# Designing a minibinder for a bacterial DUF4180 domain-containing protein

Target sequence: MDRFDEIAGETVLFAAADGSPIAGPTDVADLIGEAFSREARTIVLPVARLDPRFLVLSSRIAGEVIQKFTNYGFRVVILGDVSTAAAGSEPLQAFIRESNRGEGLWFLDDEAGLRARLER

Starting binder sequence: MSLFEELKEAFKEKRLEEFERLAREMVKEGVDVDEIIDFVEELIEAGIPPNSADEARRFMSILMRIKREAEQ

The predicted pose of the binder on its target:
């Protein structure tokens, strides 16, 4: 089930790793509703929850899903190991590096890293 | 002028209290709150009007609250 946690004074929504794959903006409507109900500002999507094409940039899935969240000022965190997908895609590697330099989208390995990043 | 057109005008003019009153009237008249949400999301995505993320969130929070009340 989805989980909420308090980190660095903000509410963070952790989407469940089990569930229907996220393959488009309609697949995150319930998460957005949950984030509004608890006033979460950061939403964590585990890699296991993503459709296999999510990290294929030409699919446009990631862009459309992330735009849905950023319309409302949510930070999105892709949590888990993306090294296999990144190794096969120089565009994805660049996208991850540039995203991680900003505040709206982070690719992080694990929850400990997320806690450290939010506490800075 | 329809309630949707009035809601759009309140949203464009950033009149939060009027927006809420209209949204509640629409639900009372039988409009599905999810239809209102979809309508406003389209405006936000189209930049009509341009809104900061904070402003968009405030308007959408109103609709989410109305939706929760309707489910009770």

Nothing here is measured at the bench; every structure and every effect on binding is a model's prediction.

## 1. Binder positions 44 and 57

The binder's Ile44 rests on the target's Tyr72. Its Arg57 lies against the target's Phe36 and Arg41 and hydrogen-bonds to the Tyr72 backbone. Is predicted binding worse or better with arginine in place of Ile44 and glycine in place of Arg57?

Worse, and the binder can no longer be placed reliably. Glycine may strip away contacts and loosen the helix, but either replacement could be responsible.

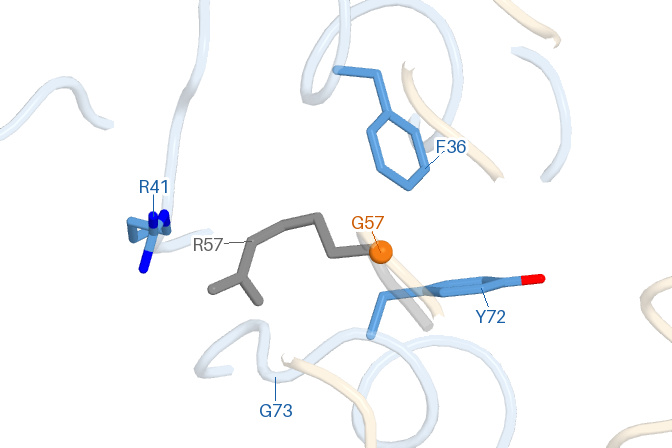
Glycine in place of Arg57, overlaid on the parent pose near target Phe36, Arg41 and Tyr72, with the old side chain gray, the new orange and the target blue. These views use one predicted model apiece and draw its polar contacts as dashes; some don't hold up in repeat predictions, and the text doesn't count them.

## 2. Binder positions 41 and 53

The binder's Glu41 forms a salt bridge with target Lys68 and a hydrogen bond with Tyr72, which binder Ala53 also touches. What do threonine in place of Glu41 and serine in place of Ala53 do to modelled binding?

They weaken it, leaving the pose uncertain. Threonine is short and uncharged, so losing the glutamate's interactions is a plausible cause.

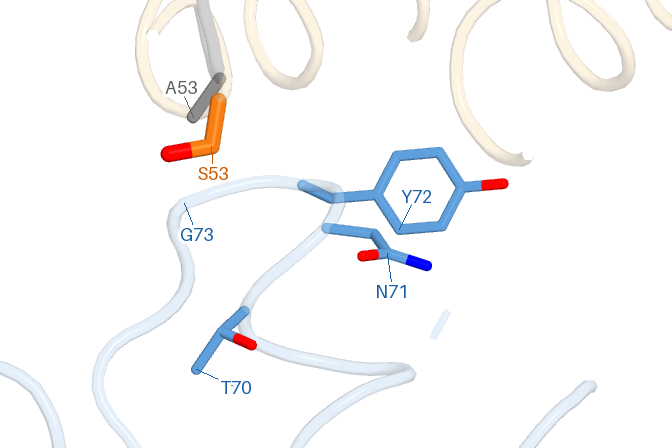
Serine in place of Ala53, near target Asn71, Tyr72 and Gly73.

## 3. Binder positions 54 and 57

Binder Asp54 only grazes target Arg41, while Arg57 reaches target Phe36, Arg41 and Tyr72. Would tyrosine in place of Asp54 and threonine in place of Arg57 likely compromise the binder's predicted hold?

Yes, and no dependable arrangement emerges. Threonine relieves the crowding of positive charges, but probably lacks arginine's reach.

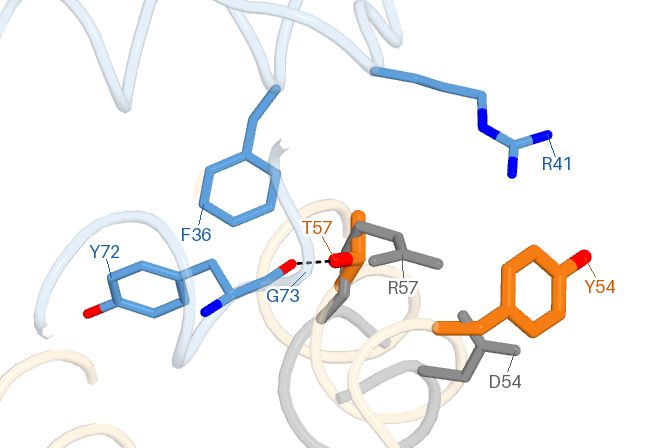
Tyrosine in place of Asp54 and threonine in place of Arg57, near target Phe36, Arg41 and Tyr72.

## 4. Binder positions 60 and 68

Binder Met60 sits against target Phe36 and Tyr72, and binder Arg68 brushes target Ser37. Are glutamate in place of Met60 and tyrosine in place of Arg68 expected to harm binding?

Yes, they are likely harmful, and the binder's position becomes doubtful. Burying a negative charge between aromatic rings may be costly, though the tyrosine could also contribute.

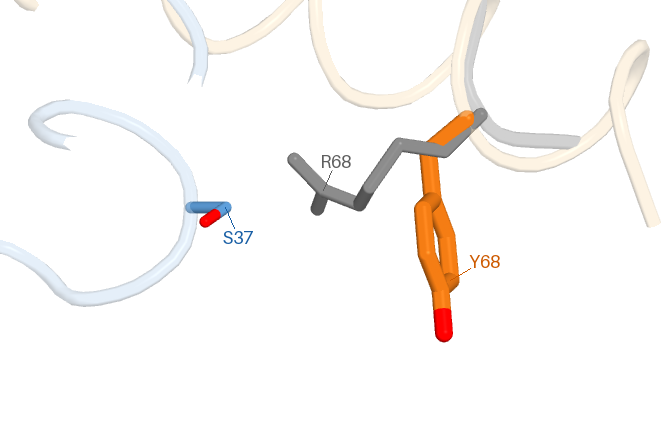
Tyrosine in place of Arg68, overlaid on the parent pose near target Ser37.

## 5. Binder positions 44 and 57

Binder Ile44 and Arg57 both meet target Tyr72. How does predicted affinity change with histidine in place of Ile44 and valine in place of Arg57?

It falls, again without a trustworthy pose. Every design so far that shortens Arg57 has suffered, suggesting that its length matters. The starting binder remains the parent sequence.

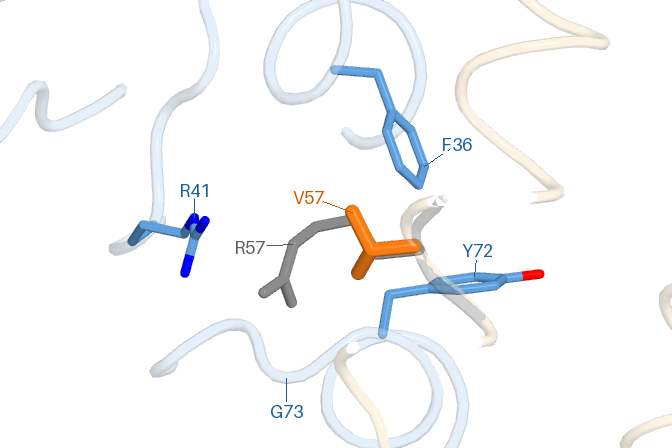
Valine in place of Arg57, overlaid on the parent pose near target Phe36, Arg41 and Tyr72.

## 6. Binder positions 53 and 64

Binder Ala53 touches target Tyr72, and Met64 covers target Gly33 and Phe36. Is modelled binding worse or better with glutamate in place of Ala53 and tyrosine in place of Met64?

Neither; it is about the same, and the parent sequence stays. Glu53 extends to target Asn71 and Gly73, Tyr64 adds target Ser37, and binder Arg65 pairs with target Glu39. Binder Glu41, however, loses its salt bridge and hydrogen bond, so gains and losses may cancel.

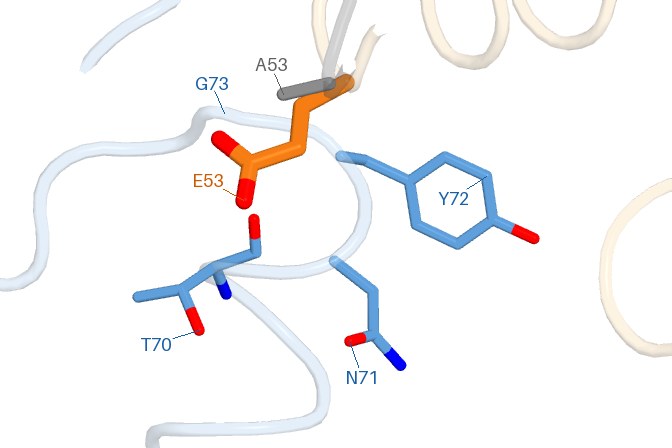
Glutamate in place of Ala53, near target Asn71, Tyr72 and Gly73.

## 7. Binder positions 51 and 56

Binder Asn51 lies in a loop with no lasting target contact, while Ala56 touches target Tyr72. What do lysine in place of Asn51 and isoleucine in place of Ala56 do to predicted binding?

They strengthen it greatly, and this becomes the parent sequence. Lys51 makes no steady contact either, but Ile56 covers target Tyr72 and Gly73. Binder Glu45 now hydrogen-bonds to target Asn71, while Ala53 leaves Tyr72 and Arg57 leaves Phe36. The larger hydrophobic side chain probably seats the binder better, although isoleucine is not tested alone.

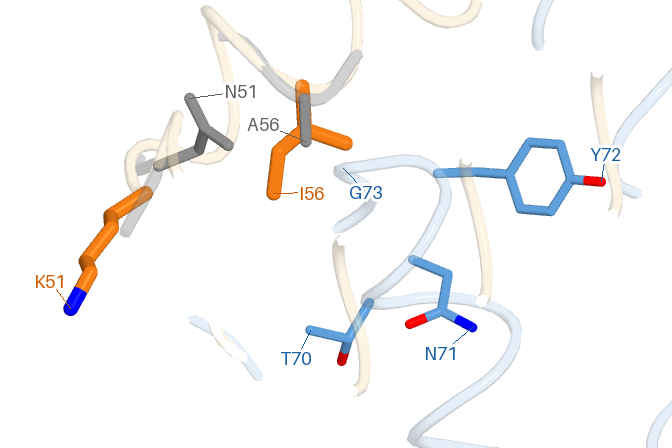
Lysine in place of Asn51 and isoleucine in place of Ala56, near target Tyr72 and Gly73, with the old binder overlaid on the new pose.

## 8. Binder positions 45 and 53

Binder Glu45 touches target Gln67 and hydrogen-bonds to Asn71, and Ala53 now rests on target Gly73. Would leucine in place of Glu45 and threonine in place of Ala53 likely compromise the modelled hold?

Yes, severely. Leu45 keeps Gln67 but loses Asn71, while Thr53 stays on Gly73. The lost polar contact or a branched side chain close to the target's backbone might be to blame; this design cannot separate them.

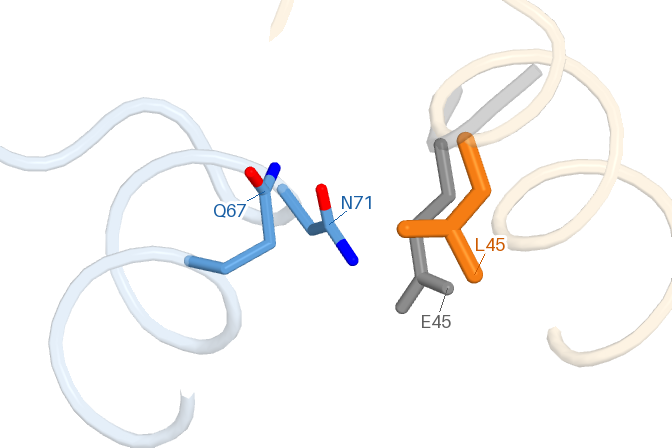
Leucine in place of Glu45, near target Gln67 and Asn71.

## 9. Binder positions 57 and 60

Binder Arg57 now lies along target Arg41, Gly73 and Phe74, hydrogen-bonding to the Gly73 backbone. Met60 meets target Phe36 and Tyr72. Are glutamate in place of Arg57 and phenylalanine in place of Met60 predicted to harm binding?

Yes, badly, and no credible pose remains. Glutamate looks complementary to target Arg41, but cannot donate a hydrogen bond to a backbone carbonyl. Phenylalanine may also crowd the target's rings.

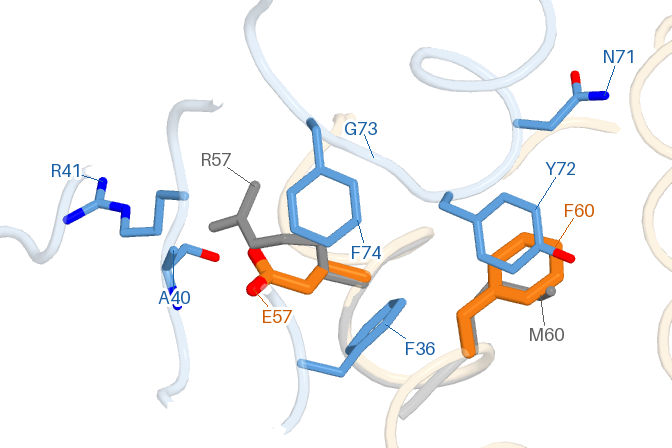
Glutamate in place of Arg57 and phenylalanine in place of Met60, overlaid on the parent pose near target Phe36, Arg41, Tyr72 and Gly73.

## 10. Binder positions 60 and 64

Binder Met60 contacts target Phe36 and Tyr72, whereas Met64 now reaches only Phe36. How does predicted affinity change with asparagine in place of Met60 and phenylalanine in place of Met64?

It rises, and both are carried forward. Asn60 keeps its neighbors, Phe64 spreads across target Ile32, Gly33, Phe36 and Tyr72, and binder Arg57 regains Phe36. The ring probably fills the space over the target's glycine, with the compact asparagine perhaps making room.

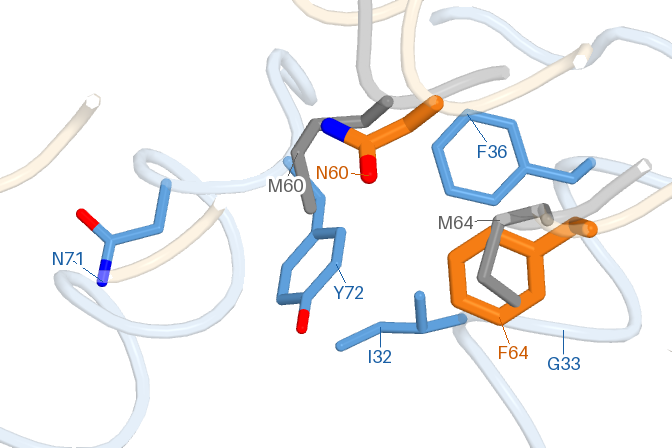
Asparagine in place of Met60 and phenylalanine in place of Met64, near target Ile32, Gly33, Phe36 and Tyr72.

## 11. Binder positions 6 and 61

Binder Glu6 has no steady target contact, and Ser61 only skims target Phe36. Is predicted binding worse or better with glutamine in place of Glu6 and glycine in place of Ser61?

Neither; it is essentially unchanged, and the replacements are dropped. Gln6 remains uninvolved and Gly61 marginal, suggesting that these side chains contribute little.

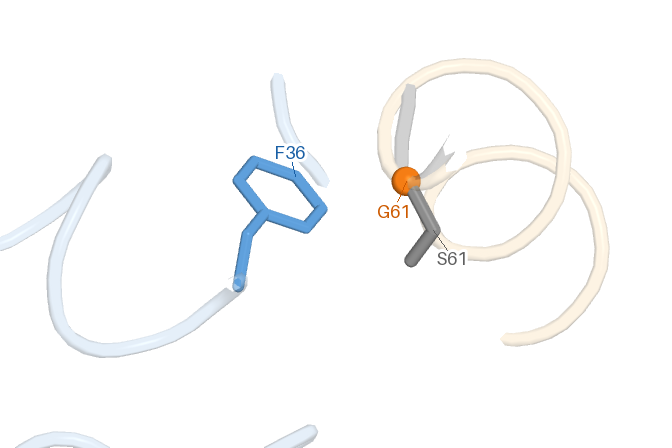
Glycine in place of Ser61, near target Phe36.

## 12. Binder positions 45 and 61

Binder Glu45 hydrogen-bonds to target Asn71, and Ser61 sits at the edge of target Phe36. What do valine in place of Glu45 and glycine in place of Ser61 do to modelled binding?

Nothing notable; it holds steady, and the parent sequence stays. Val45 hardly reaches Asn71, so that hydrogen bond seems dispensable here. Its loss alone is therefore a poor explanation for design 8.

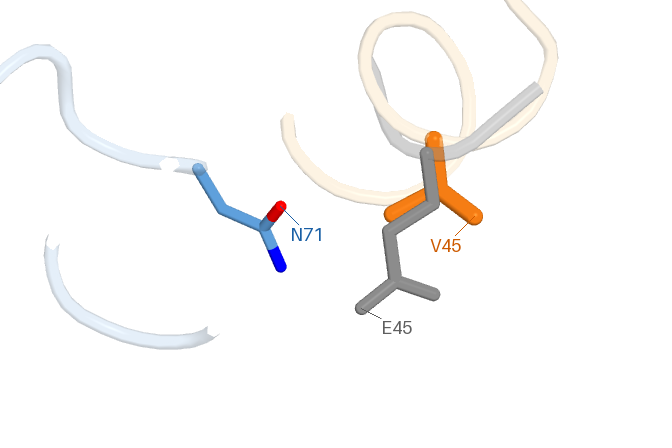
Valine in place of Glu45, near target Asn71.

## 13. Binder positions 36, 44, 49 and 70

Of the binder's Ile36, Ile44, Pro49 and Ala70, only Ile44 steadily touches the target, now at Asn71. Would valine in place of both isoleucines, glycine in place of Pro49 and leucine in place of Ala70 likely compromise the predicted hold?

Unlikely; it is expected to tighten, and all four enter the parent sequence. Val44 still meets Asn71 and the others remain off the interface, so the contacts do not explain the gain.

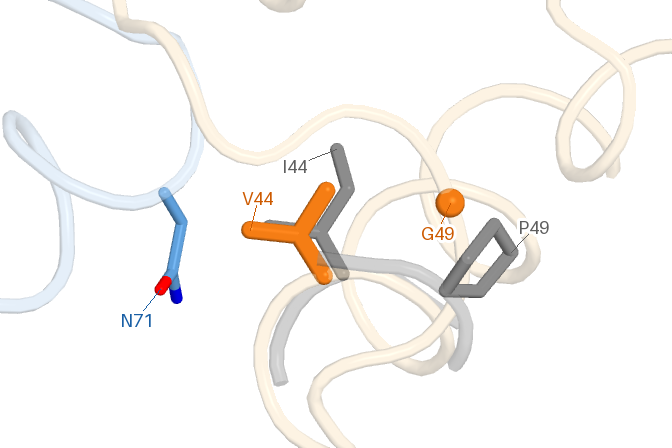
Valine in place of Ile44 and glycine in place of Pro49, with target Asn71.

## 14. Binder positions 41 and 53

Binder Glu41 forms a salt bridge with target Lys68 and hydrogen-bonds to Asn71 and Tyr72. Ala53 sits on target Gly73. Are proline in place of Glu41 and tyrosine in place of Ala53 expected to harm binding?

Yes, greatly. Pro41 still touches Asn71 and Tyr72, but loses the polar bonds and may distort its helix. Tyr53 reaches further, to target Thr70, Glu103 and Gly104, so a broader footprint is no guarantee of improvement.

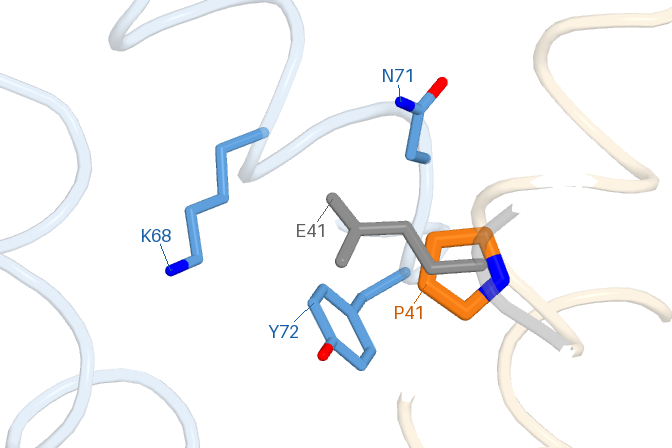
Proline in place of Glu41, near target Lys68, Asn71 and Tyr72.

## 15. Binder positions 57 and 68

Binder Arg57 spans target Phe36, Arg41, Gly73 and Phe74, and binder Arg68 leans on target Ser37. How does predicted affinity change with glutamine in place of Arg57 and isoleucine in place of Arg68?

It falls sharply. Gln57 keeps the hydrogen bond to the Gly73 backbone but loses target Arg41, Ile68 stays on Ser37, and binder Glu45 slips off target Asn71. The backbone bond is apparently not enough; the length or charge of either arginine may matter.

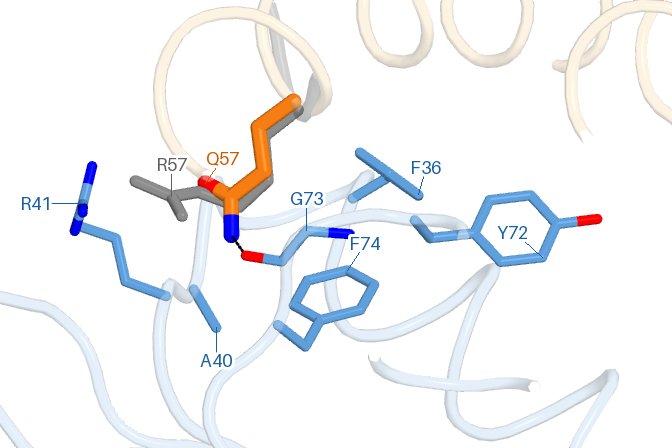
Glutamine in place of Arg57, near target Phe36, Arg41, Gly73 and Phe74.

## 16. Binder positions 41, 45, 54 and 60

Binder Glu41 bonds with target Lys68, Asn71 and Tyr72, and Glu45 with Asn71. Asp54 grazes target Arg41, and Asn60 touches target Phe36 and Tyr72. Is modelled binding worse or better with tyrosine in place of Glu41, valine in place of Glu45, glutamate in place of Asp54 and glutamine in place of Asn60?

Much worse. Tyr41 keeps the hydrogen bond to Asn71 but loses the one to Tyr72 and the salt bridge. Val45 scarcely meets Asn71, Glu54 makes no lasting contact, and Gln60 keeps its neighbors. Since Val45 is tolerated in design 12, the loss of Glu41 is the leading suspect, though unproven.

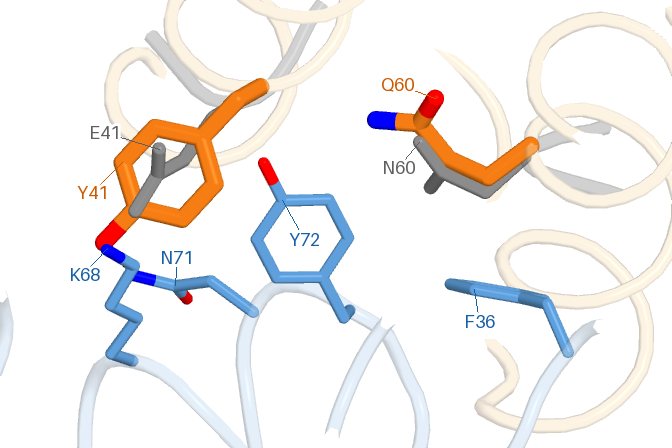
Tyrosine in place of Glu41 and glutamine in place of Asn60, near target Phe36, Lys68, Asn71 and Tyr72.

## What the target wants from a binder

Design 13 is the best overall, combining its replacements with those of designs 7 and 10. It has a confidently modelled interface and is predicted to bind far better than the starting binder.

Final binder sequence: MSLFEELKEAFKEKRLEEFERLAREMVKEGVDVDEVIDFVEELVEAGIGPKSADEIRRFNSILFRIKRELEQ

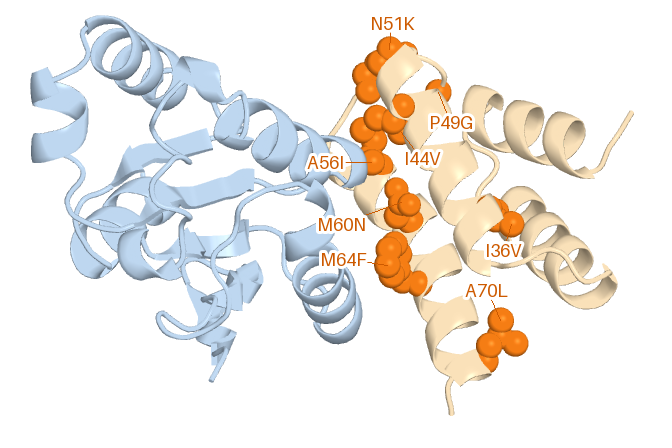
The final complex, with the target pale blue, the binder pale orange and side chains that differ from the start as orange spheres.

The predictions favor hydrophobic cover for the target's Phe36 and Tyr72 patch: isoleucine at binder position 56, over Tyr72 and Gly73, and phenylalanine at 64, reaching Ile32 and Gly33, alongside a compact, uncharged asparagine at 60. They also favor keeping the binder's Glu41 for its bonds to target Lys68, Asn71 and Tyr72, and its Arg57 for its reach across target Phe36, Gly73 and Phe74, despite the like charge nearby.

At the binder's edges, valine suits position 44, alanine suffices at 53, and arginine is the safer choice at 68, while 45 tolerates valine and 61 glycine. The predictions argue against replacing Glu41 or Arg57, putting a negative charge or a ring at 60, or placing arginine or histidine at 44. Because replacements always come in groups, each of these preferences remains an inference.